Designing a minibinder against arsenate reductase

The binder covers a patch of arsenate reductase from Pseudomonadota that consists mainly of one helix, the loop leading into it, and the start of another helix near the end of the chain. Against this surface it sets three helices and their connecting loops, within a chain of 74 residues.

Target sequence: MKPVIVFHNPRCSKSRQALALLDSRSIQYKTFLYLENEISYKDFVRILGLLKIKPRDILRVKEKEYLENNLNDMDLTDEEIIKILLKNRKLIERPIAIKGEKAVIARPPEKVFQVL

Starting binder sequence: QNFAQNQNGLIRDLSGLSPAARRFVLFLRRLRQAGMISEAQETRHIREYLAVGDEGEDDDEAEDEAVLARLLAQ

Predicted structure:
Amino acid sequence: MKPVIVFHNPRCSKSRQALALLDSRSIQYKTFLYLENEISYKDFVRILGLLKIKPRDILRVKEKEYLENNLNDMDLTDEEIIKILLKNRKLIERPIAIKGEKAVIARPPEKVFQVL
Amino acid sequence: QNFAQNQNGLIRDLSGLSPAARRFVLFLRRLRQAGMISEAQETRHIREYLAVGDEGEDDDEAEDEAVLARLLAQ
């Protein structure tokens, strides 16, 4: 049985709460500390596909890196936005839970159960 | 600082915790009191959070309370 993979930011309350909720149902999980580890372009495209969203939908628009990287430019392509996201991983909304072919952004944290 | 020491016990003293740390500790305590997580799981989550450092980016206190209320109403 595959564990749930959680793209985890320990400084995010929703991310911490999602892990505690998985424990509350005895669900096996592993964390991926995405702020400390790179995500390949291929893997990120796959994650966006599982989430069924476009790159702009995962942007944390209130981060300073949003304007610093000109993400307010609506003519940027999906590929350009993905490259910016992967260079500035703070911009990625979290937590992301993935199990098999399902993924969810667990906001609110109980949405983590939707990948089960 | 009165950070809880916990080798199998409960976090008893919340004084000295930041608001974000206090909210998370209380969230875990309520899950444990409701039987949803064990004391060992509660302790592990607290230890992992404190080891990272208490520089919370968690600004939505009202949403955190709503999550807890929904879970406890079950």
């Amino acid at each position: 049985m595959k564990p749930v993979i959680v793209f985890h930011n320990p400084r995010c309350s929703k991310s911490r709460q999602a892990l505690a909720l998985l424990d509350s149902r005895s669900i096996q999980y592993k964390t991926f500390l995405y702020l400390e580890n790179e995500i390949s372009y291929k893997d990120f495209v796959r994650i966006l596909g599982l989430l069924k969203i476009k790159p702009r939908d995962i942007l944390r628009v209130k981060e300073k890196e949003y304007l610093e990287n000109n993400l307010n430019d609506m003519d940027l392509t999906d590929e350009e936005i993905i490259k910016i996201l992967l260079k500035n991983r703070k911009l990625i909304e979290r937590p992301i839970a993935i199990k098999g072919e399902k993924a969810v952004i667990a906001r609110p944290p109980e949405k983590v159960f939707q990948v089960l | 600082q009165n950070f809880a020491q916990n080798q199998n016990g409960l976090i008893r003293d919340l004084s000295g915790l930041s608001p974000a740390a206090r909210r998370f500790v209380l969230f875990l305590r309520r899950l444990r009191q409701a039987g949803m997580i064990s004391e060992a799981q509660e302790t592990r989550h607290i230890r992992e959070y404190l080891a990272v450092g208490d520089e919370g980016e968690d600004d939505d206190e009202a949403e955190d309370e709503a999550v807890l209320a929904r879970l406890l109403a079950q």

Every structure and binding outcome here is a computed prediction, and none has been measured. Each trial makes one or more swaps in the working design, the best so far, and is compared with it. Swaps always refer to the binder.

1. What does E55I/G56D/V67T do to the interaction? In the binder's long loop, Glu55 forms a salt bridge with the target's Arg11, which Gly56 only grazes; on helix 3, Val67 rests on the target's Pro109. The swaps are predicted to tighten the interaction, and this becomes the working design. Ile55 still lies against Arg11 and Thr67 against Pro109, while Asp56 pairs with the target's Arg16. The binder's Glu57 also moves away from the like charge of the target's Glu63. A better arrangement of loop charges may be responsible, though no single swap can take the credit.

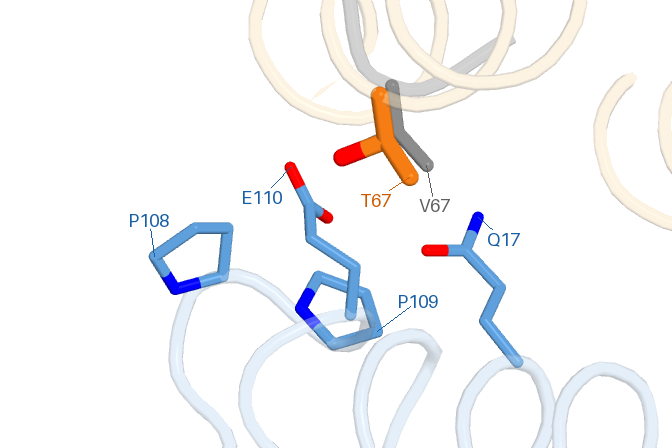
V67T beside the target's Gln17, Pro108, Pro109 and Glu110, with the old side chain gray, the new one orange and target residues blue. Here and below, any dashes link polar atoms that lie close in one sampled model; a bond that most other predictions lack is treated as absent in the text.

2. Does L31K reduce predicted affinity? Leu31, on helix 1, just brushes the target's Ala20 and Leu21. Yes, it reduces it sharply. Lys31 brushes only Leu21, and the binder's Glu63 loses its salt bridge to the target's Lys14. A charge may be poorly tolerated in this nonpolar spot, or the leucine may help hold the binder's helices together.

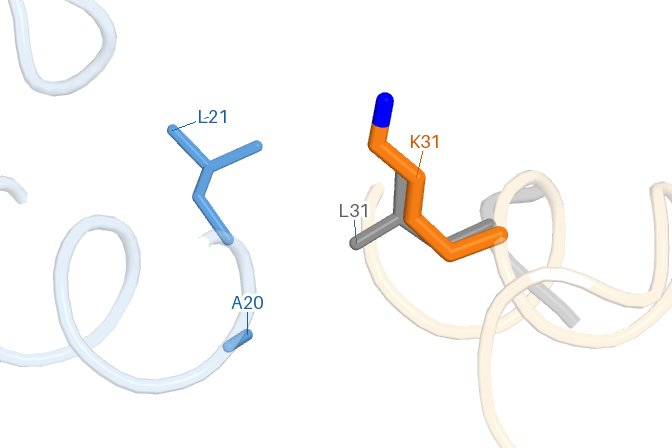
L31K with the target's Ala20 and Leu21.

3. Does F24Q/R70I improve affinity? Phe24, on helix 1, leans on the target's Arg16, and Arg70, on helix 3, touches its Pro108 and pairs with its Glu110. No, predicted affinity drops steeply. Gln24 leaves Arg16 to touch Ser13 and hydrogen-bond to Gln17, and Ile70 hardly reaches Glu110. Losing the aromatic ring, the charge pair or both could account for this.

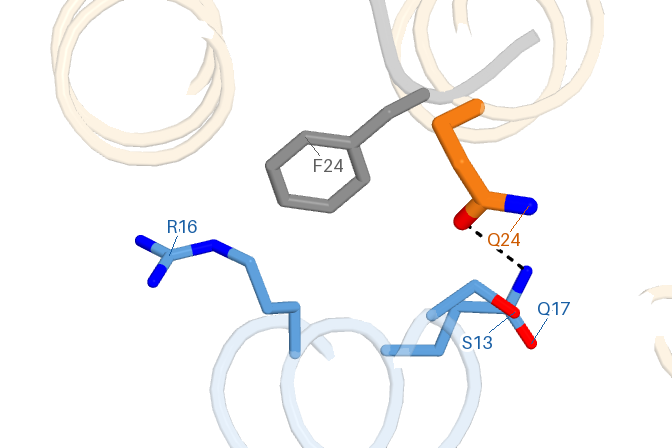
F24Q with the target's Ser13, Arg16 and Gln17.

4. How does D58Y fare against the working design? Asp58, in the long loop, forms salt bridges with the target's Arg60 and Arg94. The variant is predicted to fare worse. Tyr58 lies against the target's Lys62 instead, and the binder's neighboring Glu57 loses hydrogen bonds to Asn9 and Arg11. A neutral ring seems a poor substitute for a carboxylate among these arginines.

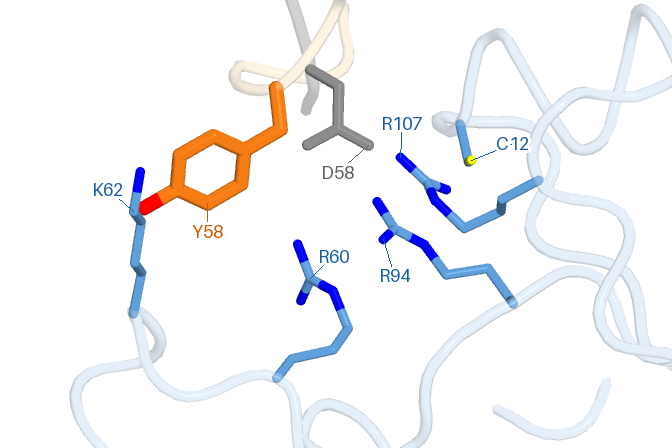
D58Y with the target's Cys12, Arg60, Lys62, Arg94 and Arg107.

5. What happens to binding if we go with F24W/F27W? On helix 1, Phe24 contacts the target's Arg16, and Phe27 its Gln17 and Leu21. Predicted binding improves, and both swaps are carried forward. Trp24 spans Arg16 and Gln17, while Trp27 keeps Gln17 but gives up Leu21. In the loop, Asp59 replaces Asp56 as the salt-bridge partner of Arg16. The broader rings plausibly cover these long polar target side chains better, although their separate contributions are unresolved.

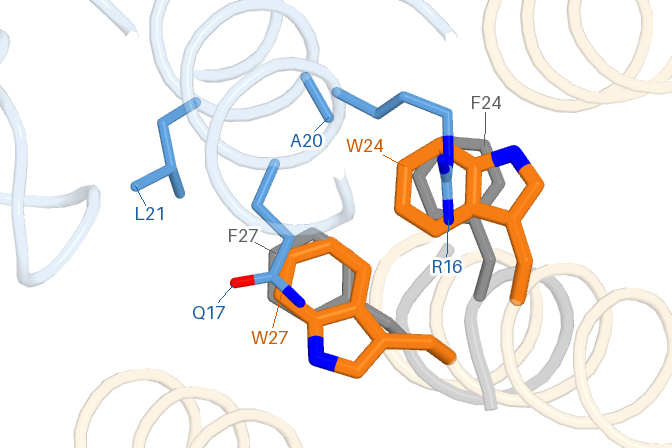
F27W and F24W with the target's Arg16, Gln17, Ala20 and Leu21.

6. What does A20S/M36I do to the interaction? The binder's Ala20, on helix 1, has no lasting contact with the target, and Met36, in a loop, sits against the target's Ser24. Nothing notable is predicted; the interaction holds, and the working design stays as it is. Ser20 also stays clear of the target, and Ile36 only skims Ser24, suggesting that this edge contact matters little.

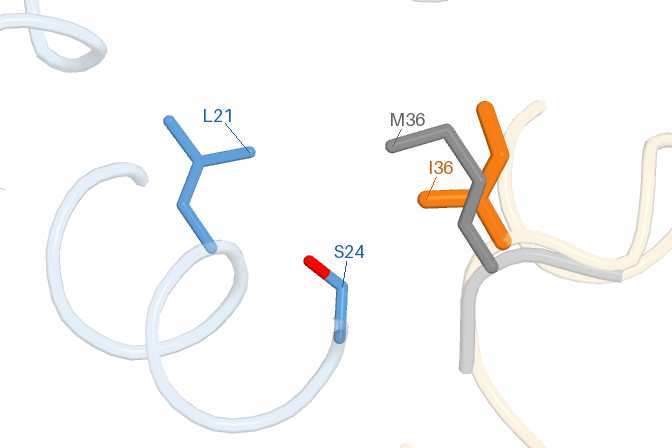
M36I with the target's Leu21 and Ser24.

7. Does L10N/T67V reduce affinity? Leu10 lies in a binder loop with no regular target partner, and Thr67 rests on the target's Pro109. No, predicted affinity stays about the same, and the swaps are not kept. Asn10 finds no partner either, and Val67 takes over the proline contact. Threonine and valine have similar shapes, so the hydroxyl is probably dispensable.

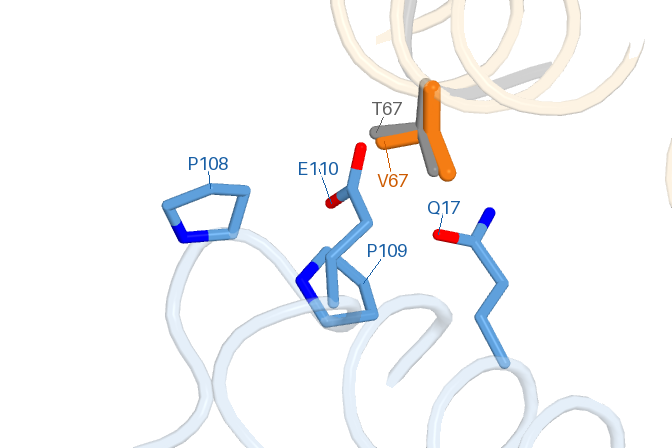
T67V with the target's Gln17, Pro108, Pro109 and Glu110.

8. Would Q41M/R70K improve affinity? Gln41, on helix 2, lies against the target's Asp23, and Arg70 pairs with its Glu110. No, modelled affinity drops. Met41 and Lys70 preserve those same contacts, so the direct contacts do not explain the result. Elsewhere the binder's Asp59 and Asp64 lose hydrogen bonds to the target's Ser13, while other loop contacts form.

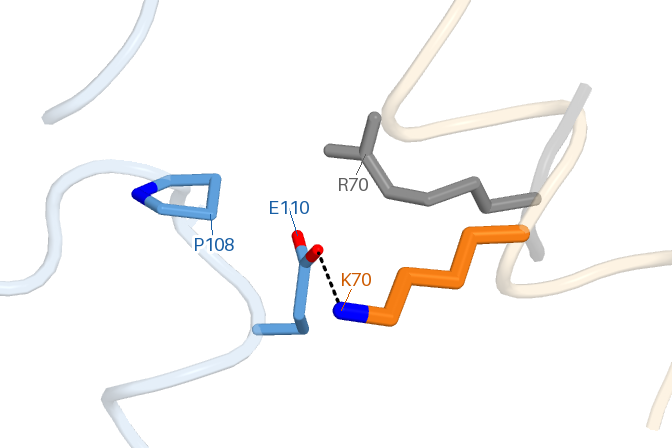
R70K with the target's Pro108 and Glu110.

9. How does V52A compare with the working design? Val52, on helix 2, sits against the target's Pro10. The variant is predicted to fare better and becomes the working design. Ala52 still touches Pro10, Asp56 takes Arg16 back from Asp59, and Glu57 regains its backbone hydrogen bond with the target's Arg11. A smaller side chain may let the loop settle more comfortably, but those loop contacts also returned in trials 6 and 8 without a predicted gain.

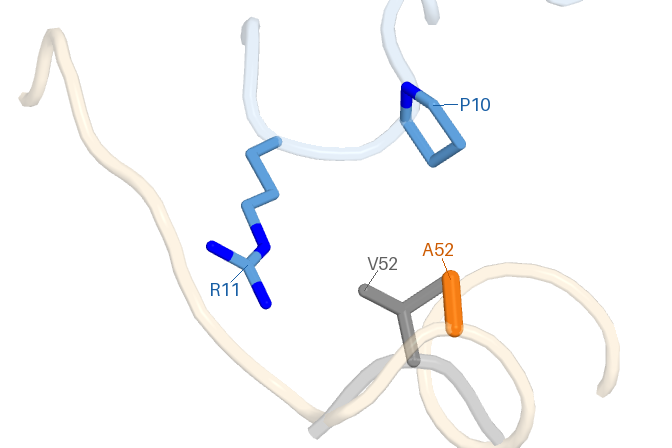
V52A with the target's Pro10 and Arg11.

10. What happens to binding with D64H/L71Y? On helix 3, Asp64 hydrogen-bonds to the target's Ser13 and Gln17 and pairs with Lys14, while Leu71 touches the target's Leu21. Predicted binding gets weaker. His64 merely grazes Ser13 and Gln17 and makes no salt bridge. Tyr71 keeps Leu21, adds Ser24 and Phe113, and hydrogen-bonds to Ser24 and Arg25. Losing the aspartate's polar network probably outweighs anything the tyrosine offers.

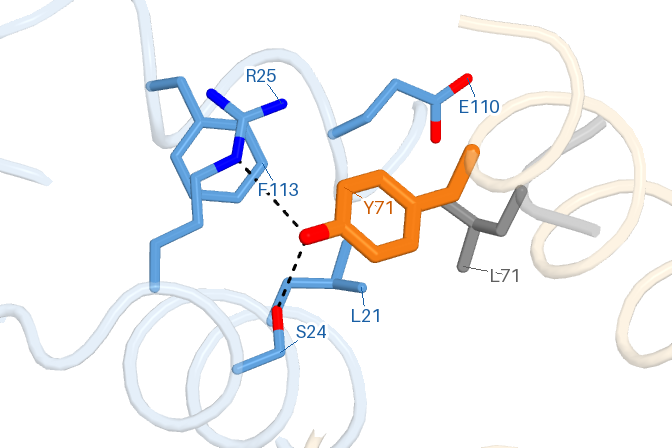
L71Y with the target's Leu21, Ser24, Arg25, Glu110 and Phe113.

11. What does Q41R/D60W do to the interaction? Gln41 contacts the target's Asp23, and Asp60, in the long loop, only just reaches its Lys14. The swaps are predicted to loosen it. Arg41 gains a salt bridge with Asp23 and Trp60 lies against Ser13, but the binder's Glu57 and Asp58 lose their bridges to Arg11 and Arg60, respectively. A bulky ring may disturb the acidic loop, though either swap could be responsible.

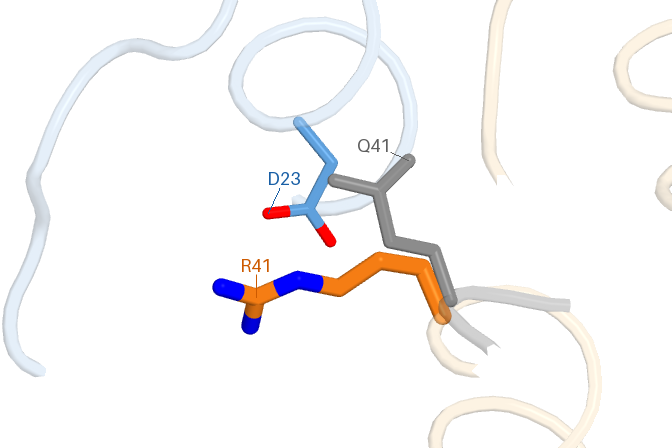
Q41R with the target's Asp23.

12. Does L71Y on its own reduce affinity? Leu71 contacts the target's Leu21. No, predicted affinity is about unchanged, and the working design keeps its leucine. Tyr71 again extends to Ser24, Arg25 and Phe113, so additional contacts need not mean a better design. This points to D64H as the likely cause of the predicted loss in trial 10.

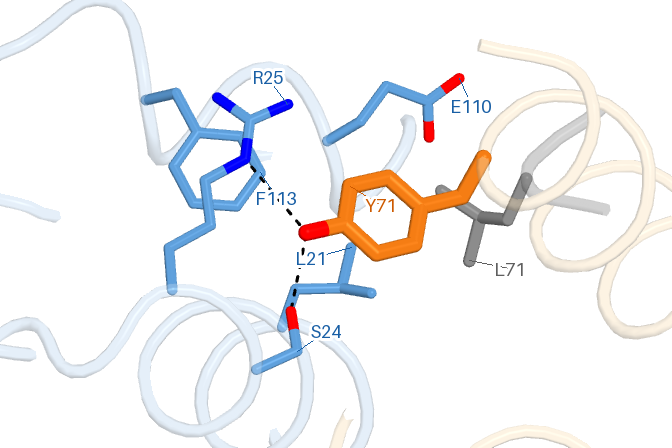
L71Y with the target's Leu21, Ser24, Arg25, Glu110 and Phe113.

13. Does W24Y improve affinity? Trp24 lies across the target's Arg16 and Gln17. No, computed affinity drops. Tyr24 keeps Arg16 but lets go of Gln17, and the binder's loop loses salt bridges to Arg11 and Arg60. This lone swap suggests that being aromatic is only part of the job, and that tryptophan's breadth matters too.

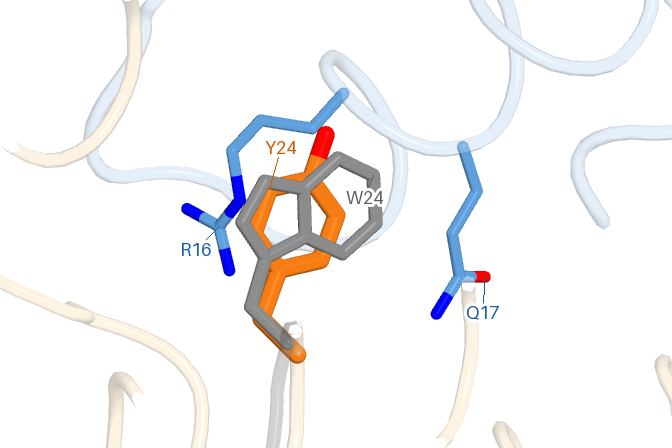
W24Y with the target's Arg16 and Gln17.

14. How does Y49V/D56F/D58N fare? Tyr49, on helix 2, leans on the target's Arg16, Asp56 pairs with that same arginine, and Asp58 pairs with Arg60 and Arg94. It is predicted to fare worse. Val49 still touches Arg16, but Phe56 only grazes Arg11 and Asn58 has no stable partner. Removing negative charge opposite the arginines is a likely cause, in keeping with trial 4, though the smaller residue at 49 may contribute.

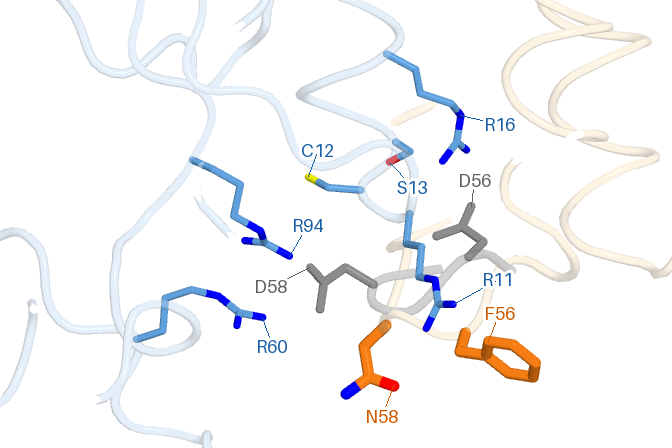
D56F and D58N with the target's Arg11, Cys12, Ser13, Arg16, Arg60 and Arg94.

15. What happens if we go with W24F/H45L/D56G? Trp24 covers the target's Arg16 and Gln17, and Asp56 pairs with Arg16; His45, on helix 2, touches the target's Leu19 and Ala20 and hydrogen-bonds to Asp23. Binding is expected to weaken. Phe24 retains only Arg16, Leu45 only Ala20, and Gly56 just brushes Arg11. Each swap gives something up, so the cost cannot be assigned to one.

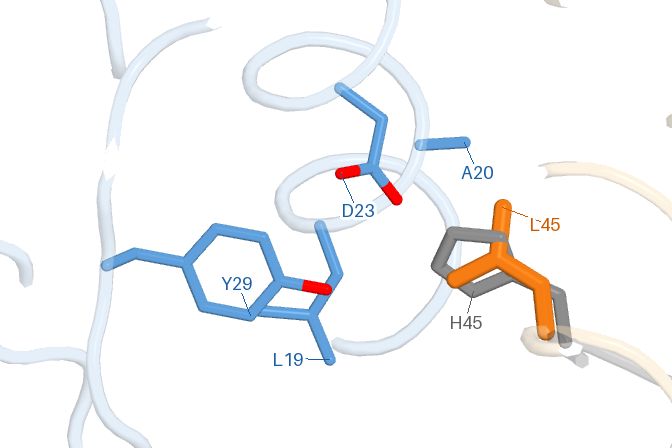
H45L with the target's Leu19, Ala20, Asp23 and Tyr29.

16. What does W27H/Q41K/T67H do to the interaction? Trp27 rests on the target's Gln17, Gln41 on Asp23 and Thr67 on Pro109. It is predicted to loosen it greatly. The binder can no longer be placed reliably on the target, so there are no trustworthy new contacts to explain why. Altering all three helices together may simply disturb too much of the fit.

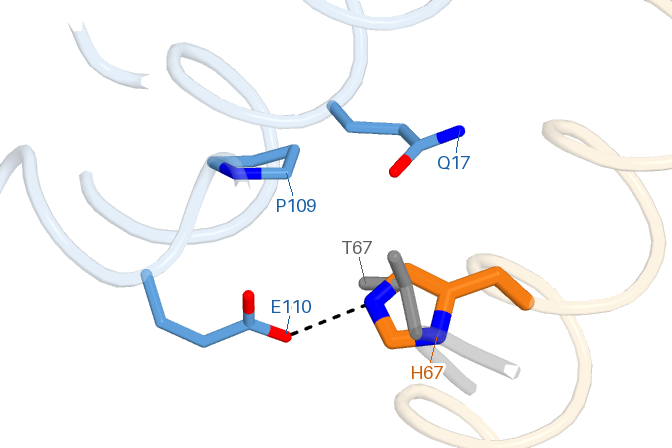
T67H with the target's Gln17, Pro109 and Glu110.

17. Does R44V/Y49T reduce affinity? On helix 2, Arg44 pairs with the target's Asp23 and hydrogen-bonds to Tyr29, while Tyr49 leans on Arg16. Yes, it reduces predicted affinity. Val44 has no lasting target contact; Thr49 still touches Arg16, but the binder's Asp56 loses its bridge to that arginine. Valine has neither arginine's reach nor its charge, which may explain the loss, although shrinking Tyr49 could also matter.

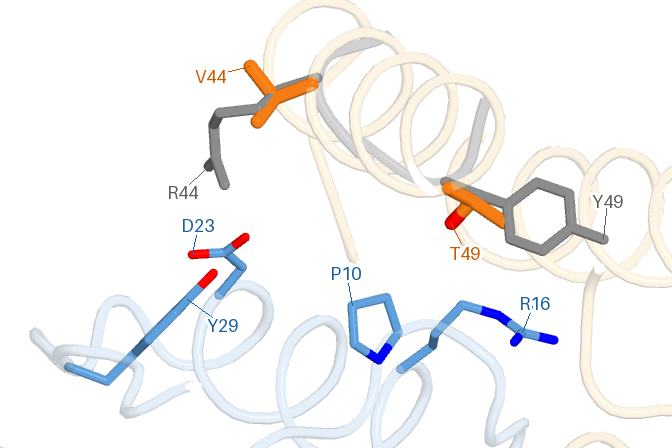
Y49T and R44V with the target's Pro10, Arg16, Asp23 and Tyr29.

The best design overall comes from trial 9 and carries F24W/F27W/V52A/E55I/G56D/V67T. It is predicted to bind far better than the starting design, and its interface is modelled with confidence.

Final binder sequence: QNFAQNQNGLIRDLSGLSPAARRWVLWLRRLRQAGMISEAQETRHIREYLAAGDIDEDDDEAEDEATLARLLAQ

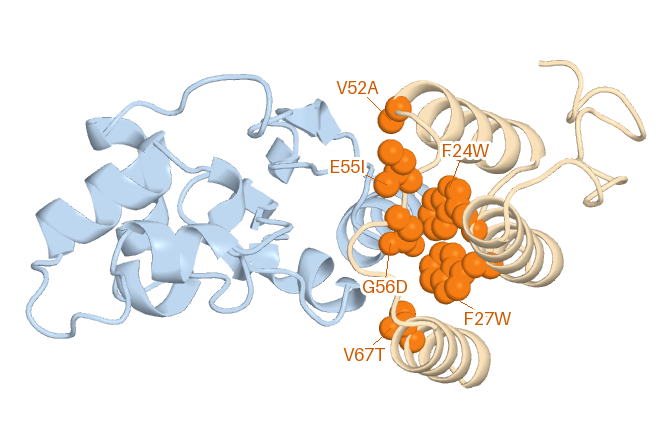
The whole final complex, with the target pale blue, the binder pale orange and the side chains that differ from the start shown as orange spheres.

What does this target want from a binder? The predictions favor broad aromatic rings over its Arg16 and Gln17, with tryptophan at binder position 24 the best supported and Trp27 and Tyr49 alongside. They also favor acidic side chains facing its positive charges: binder Asp56 with Arg16, Glu57 with Arg11, Asp58 with Arg60 and Arg94, and Glu63 and Asp64 with Lys14. The target's Asp23 is met by Arg44 and His45, and its Glu110 by Arg70, though these binder positions were only changed alongside others.

Near the target's prolines, the predictions favor compact residues: alanine at 52, and threonine or valine at 67. Binder positions 10, 20, 36 and 71 appear tolerant of the swaps tried. The changes to avoid are a lysine in place of Leu31, a smaller side chain at 24, and the loss of the acid at 58 or, probably, at 64.